# Mutating a minibinder against an IPExxxVDY family protein

The surface covered by this binder, on an IPExxxVDY family protein from Bacteroidota, combined a helical stretch of acidic and nonpolar side chains with neighbouring loops.

Target sequence: MHETTAMARKKLISEPLSYPDLGIIGISSQLKDYRLAYHINLTAALSLTRLDDLPVYQEKEGTLPEFPLFAYYECNRRLHFYLIGNSNHTAKLVPAYRQADYFLLTKGPFDPEHLDSLLRTIRKIEGVQLAFNVEGAKVKNLEGIMTDLELHLVGKGV

Starting binder, 65 residues: NEELIRQLEYQVRRFDRALDIVRELIEDNPEAFRNGDSEAFARVFELLGKLFRGIYKVLKKLAEQ

The binder's first and third helices lay against the target's helical residues E143 to L151, the first also reaching the loop from Y57 to L64. All structures and binding outcomes here came from computation, not measurement.

Each design was made from the baseline, the best binder so far, and compared with it. Mutated positions belong to the binder, and the residues they touched belong to the target.

## R to I at position 14, K to L at position 50

On helix 1, R14 formed a salt bridge with D148, hydrogen-bonded to the G144 backbone and rested on T147 and L151. On helix 3, K50 hydrogen-bonded to Y19 and T147 and touched E143. Carrying both mutations, the binder was predicted to attach far less firmly. No reliable pose emerged, perhaps because hydrocarbon side chains could not replace those polar bonds.

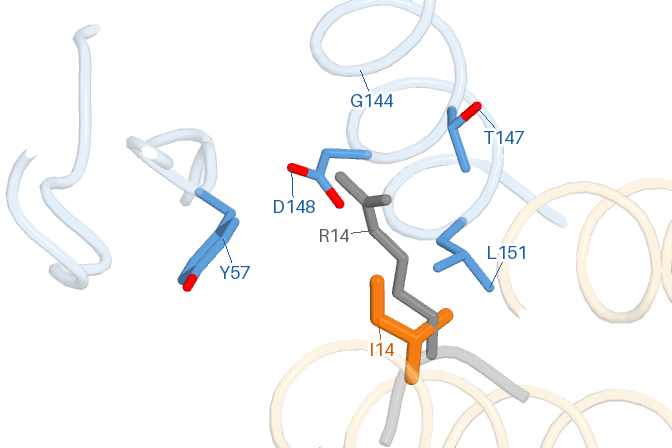
R to I at position 14, overlaid on the baseline pose near G144, T147, D148 and L151, with the old side chain gray, the new orange and target residues blue. Each close-up shows one of several predicted models, with close polar atoms joined by dashes; the text goes by what most predictions agree on, which may be fewer bonds.

## E to D at position 3, R to Q at 14, R to V at 17

Along helix 1, E3 sat near the like-charged E59, R14 paired with D148, and R17 leaned on L151. Edited this way, the binder was expected to bind far less strongly. Its placement was uncertain. Removing two arginines while keeping an acid may have suited this acidic surface poorly.

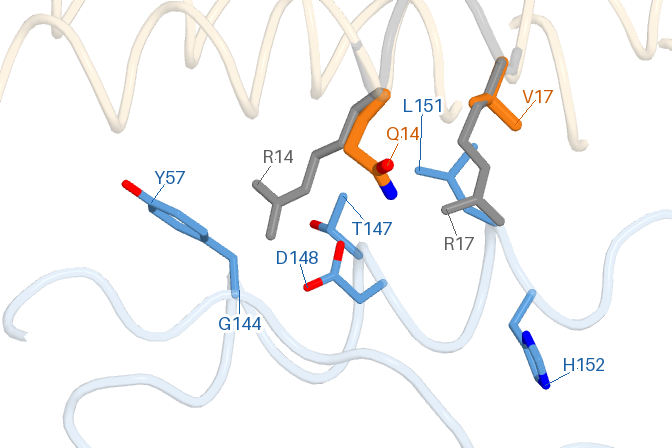
R to Q at 14 and R to V at 17, overlaid on the baseline pose near D148 and L151.

## Y to Q at position 10, R to S at 17

Y10 nestled against Y57, L64 and D148, hydrogen-bonding to the last, while R17 touched L151. This design's predicted affinity sank below the baseline. The binder shifted: Q10 kept only Y57, S17 found no lasting partner, and K50 lost E143 and its bond to T147. The smaller side chains probably covered too little surface.

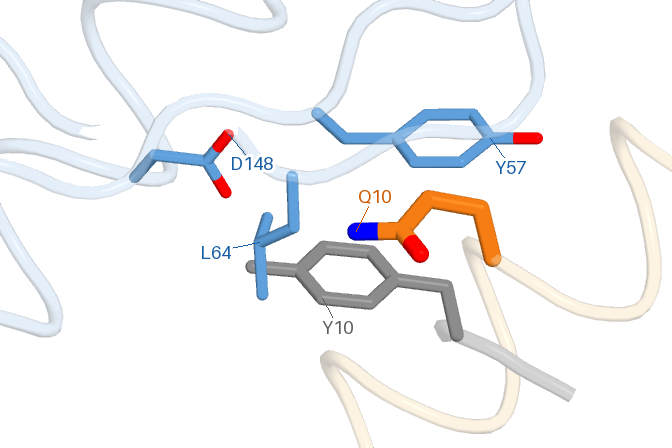
Y to Q at 10, with Y57, L64 and D148.

## Y to L at position 10, R to V at 17, L to R at 47

Besides the contacts of Y10 and R17, these mutations affected helix 3, where L47 lay on E150 and L151. The design was predicted to bind far less avidly than the baseline. It had no dependable pose. Losing tyrosine's hydroxyl or placing a charge against L151 could each have contributed.

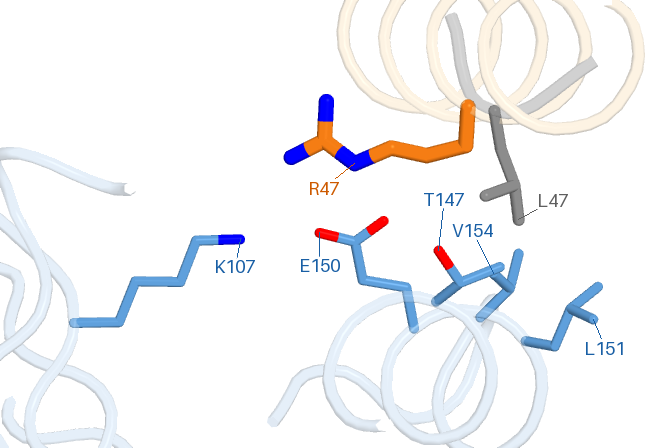
L to R at 47, overlaid on the baseline pose near E150 and L151.

## E to Y at position 3, R to H at 14

E3 faced E59, and R14 held D148 and the G144 backbone. With these mutations, the modelled binder attached far less firmly. No trustworthy complex resulted. Histidine, shorter and mostly uncharged, probably could not reproduce the salt bridge, and tyrosine offered no compensating charge.

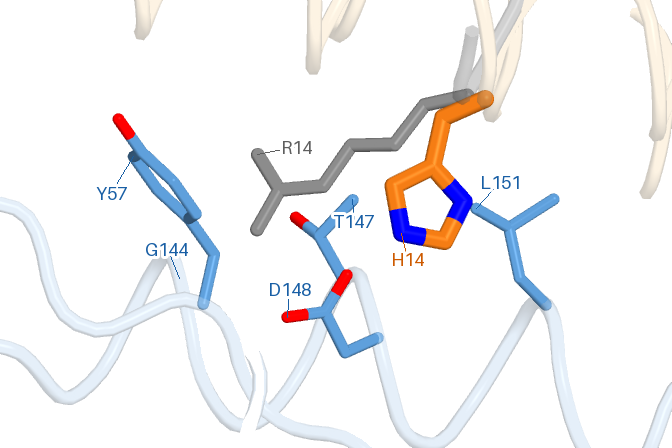
R to H at 14, overlaid on the baseline pose near G144 and D148.

## Q to L at position 7, L to V at 47

Q7, on helix 1, touched E59, and L47 covered E150 and L151. So edited, the binder was expected to bind far less strongly. Its position was unresolved. Valine is shorter than leucine and less comfortable in helices, a plausible but unisolated cause.

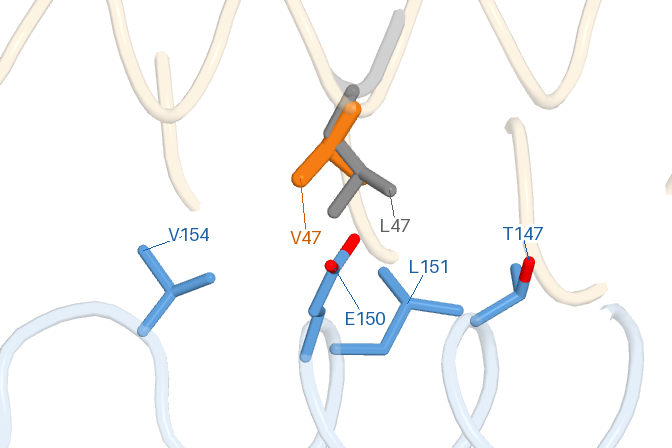
L to V at 47, overlaid on the baseline pose near E150 and L151.

## E to R at position 3, R to Q at 14, V to A at 44

E3 lay near E59, R14 bridged to D148, and V44 on helix 3 met V154. Predicted affinity rose above the baseline, and all three mutations were carried forward.

R3 formed a salt bridge with E59 and touched K60, whereas Q14 kept only L151 and A44 grazed V154. Elsewhere, binder R43 bonded to the V158 backbone and binder L51 met T147, while K50 lost E143 and its T147 bond. Turning repulsion into attraction at position 3 plausibly helped. Q14 had also appeared in a much poorer design, so its effect evidently could not be read apart from its companions.

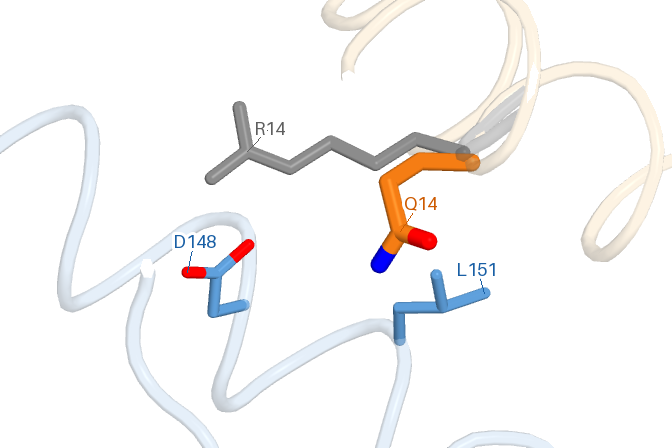
R to Q at 14, with the old binder overlaid on the new pose near D148 and L151.

## Y to M at position 10, R to F at 43, L to Y at 47

Y10 bonded to D148, R43 on helix 3 bonded to the V158 backbone, and L47 rested on E150 and L151. The design was computed to bind far less avidly than the baseline. No convincing pose was found. Neither methionine nor phenylalanine could supply those hydrogen bonds, and tyrosine may have crowded position 47.

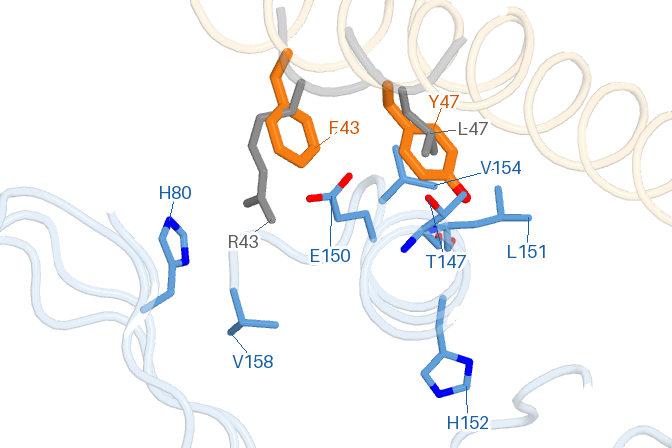
R to F at 43 and L to Y at 47, overlaid on the baseline pose near E150, L151 and V158.

## Q to D at position 14, R to K at 53

Q14 touched L151, while R53 on helix 3 only brushed L12, S14 and P16. Carrying this pair, the binder was predicted to attach far less firmly. D14 still met L151 but put a negative charge beside D148, and K53 had no stable contact. Repulsion between the aspartates seemed the likelier cause.

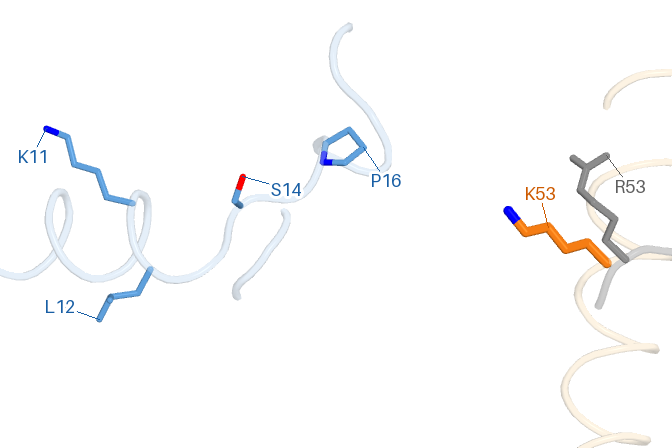
R to K at 53, with L12, S14 and P16.

## Q to E at position 7, K to R at 50

Q7 rested on E59, and K50 now formed a salt bridge with E150. With these changes, the binder was expected to bind less strongly. E7 touched Y57 and E59, bringing like charges together, and R50 traded E150 for a hydrogen bond to Y19. New bonds from binder E39 to Y73 and H80, and from R43 to Y82, apparently did not offset the poorer charge pairing.

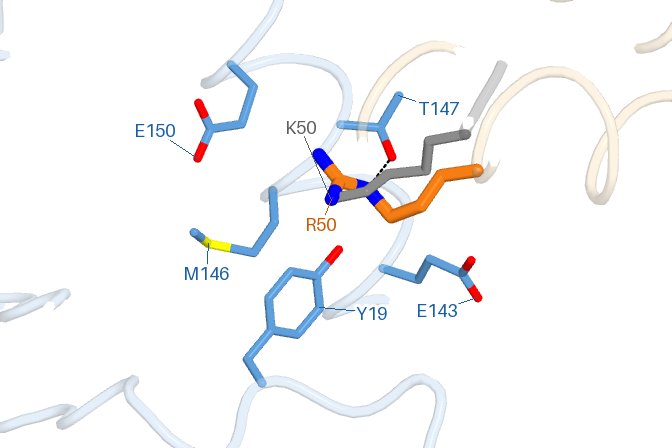
K to R at 50, with Y19 and E150.

## R to V at position 43, L to Y at 47

R43 held the V158 backbone, and L47 sat against E150 and L151. Modelled affinity fell far below the baseline. The binder could not be placed reliably. Y10 was intact this time, suggesting that disturbing these helix 3 positions was costly enough.

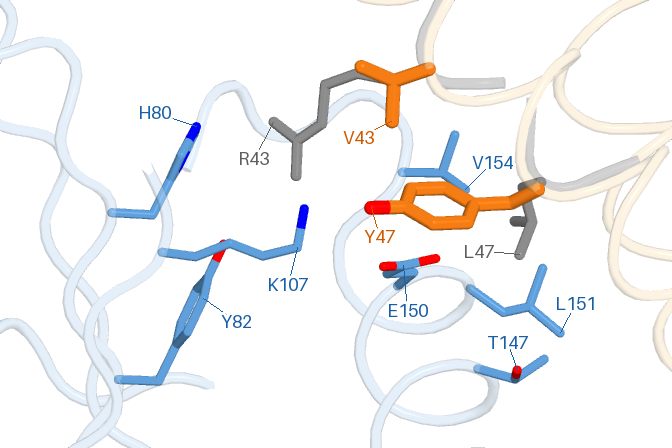
R to V at 43 and L to Y at 47, overlaid on the baseline pose near E150, L151 and V154.

## R to L at position 6, A to G at 18, R to Y at 53

All three made only glancing contacts: R6 with the loop around E59, A18 on helix 1 with L151, and R53 with L12, S14 and P16. The design was predicted to bind far less avidly than the baseline.

L6 skimmed Y57, G18 skimmed L151, and Y53 found no consistent partner. The binder moved, and R43 lost V158, although R3 and Q7 gained hydrogen bonds to the loop. Glycine may have loosened the helix, and two positive charges were gone.

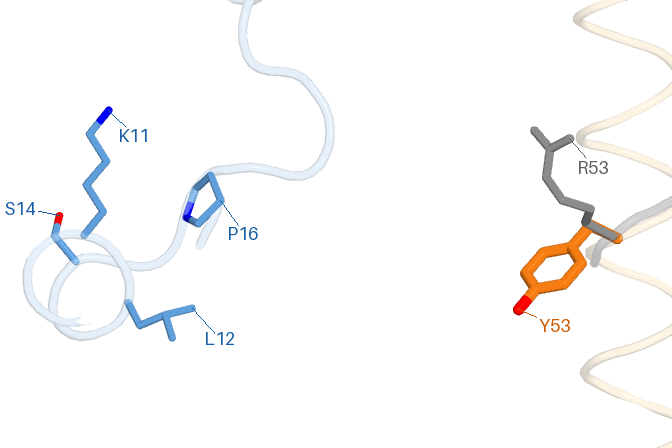
R to Y at 53, with L12, S14 and P16.

## Q to L at position 7, F to M at 15

Q7 touched E59, while F15, also on helix 1, had no persistent target contact. Carrying both mutations, the binder was predicted to attach far more firmly, and became the baseline.

L7 lay against Y57 as well as E59, probably adding nonpolar contact without glutamate's repulsion. M15 stayed off the target, though it may have altered internal packing. The contrast with the earlier L7 design cast suspicion on V47, although the backgrounds differed.

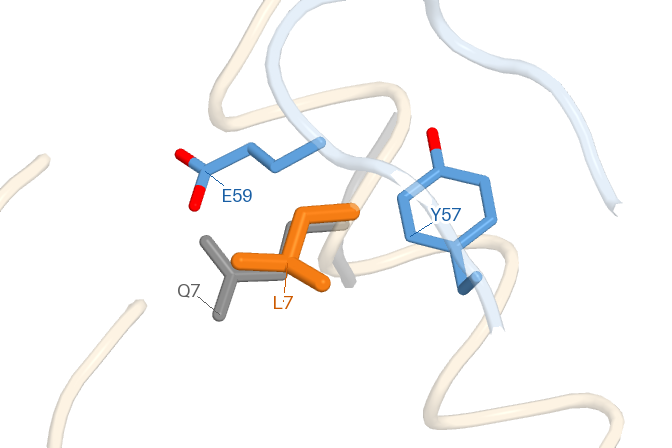
Q to L at 7, with Y57 and E59.

## R to K at position 3, R to E at 17

R3 lay along E59 and K60, and R17 along L151. Edited this way, the binder was expected to bind less strongly. K3 kept only K60, while E17 still touched L151. Binder Q14 gained a bond to D148 and L47 reached V154, but losing E59 and adding an acid near an acidic helix may have outweighed both.

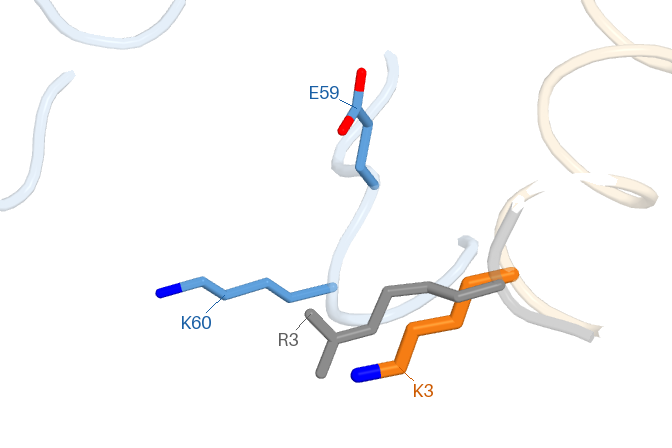
R to K at 3, with E59 and K60.

## I to L at position 21, K to R at 57

I21 on helix 1 touched V154, and the binder's K57 on helix 3 formed a salt bridge with E143. Computed affinity climbed above the baseline, and both mutations were kept. L21 reached L151 as well as V154, and R57 preserved the salt bridge. Leucine's shape probably fitted the nonpolar patch better, though arginine may have shared the credit.

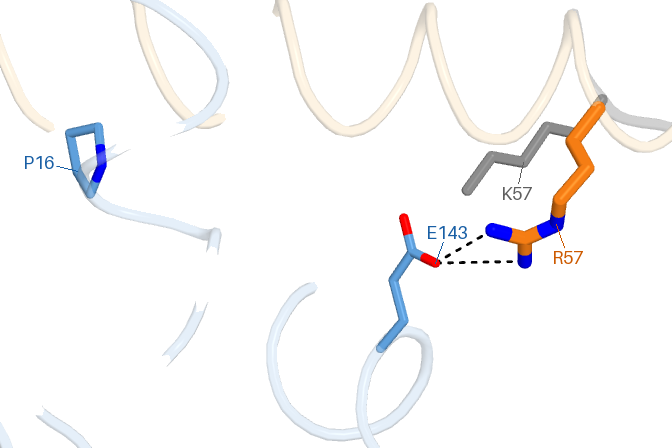
K to R at 57, with P16 and E143.

## E to N at position 39, R to Y at 53

On helix 3, E39 just grazed Y73 and R53 just grazed L17. The design was predicted to bind far less avidly than the baseline. It yielded no credible pose, a result those faint contacts did not explain.

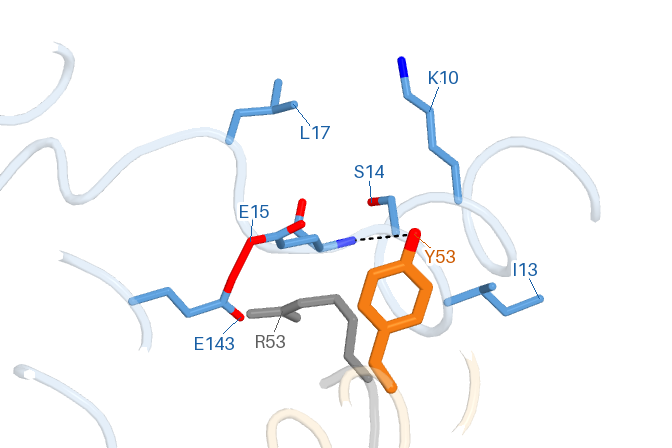
R to Y at 53, with S14, E15 and L17.

## The best design and what the target favored

The best design came from the mutations at positions 21 and 57, and also carried R3, L7, Q14, M15 and A44. It had a confidently modelled interface and was predicted to bind far better than the start.

Final binder: NERLIRLLEYQVRQMDRALDLVRELIEDNPEAFRNGDSEAFARAFELLGKLFRGIYRVLKKLAEQ

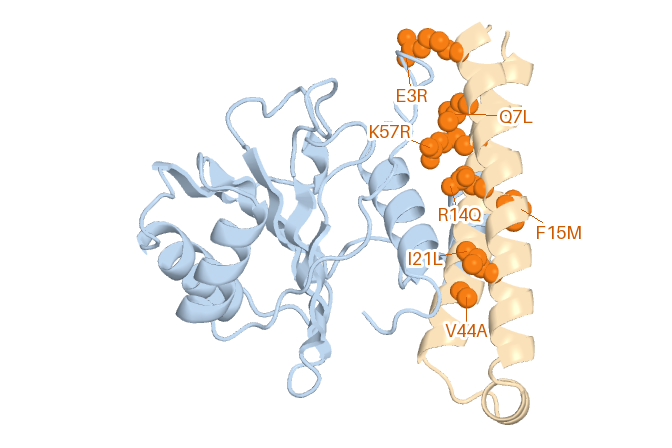
The final complex, with the target pale blue, the binder pale orange and side chains differing from the start as orange spheres.

The predictions favored binder arginines at 3, 43 and 57, paired with target E59, E150 and E143. R43 also hydrogen-bonded to Y82 and the V158 backbone, despite the nearby positive K107. Between these charges, they favored tyrosine at 10, spanning Y57, L64 and D148, and leucines at 7 against Y57, at 21 and 47 around L151, and at 51 against T147. Q14 and R17 completed the cover over L151.

They disfavored acids at binder positions 7, 14 and 17, and every design that replaced Y10, R17, R43, L47, K50 or R53 fared worse. Because mutations always came in groups, these remained inferences about individual positions.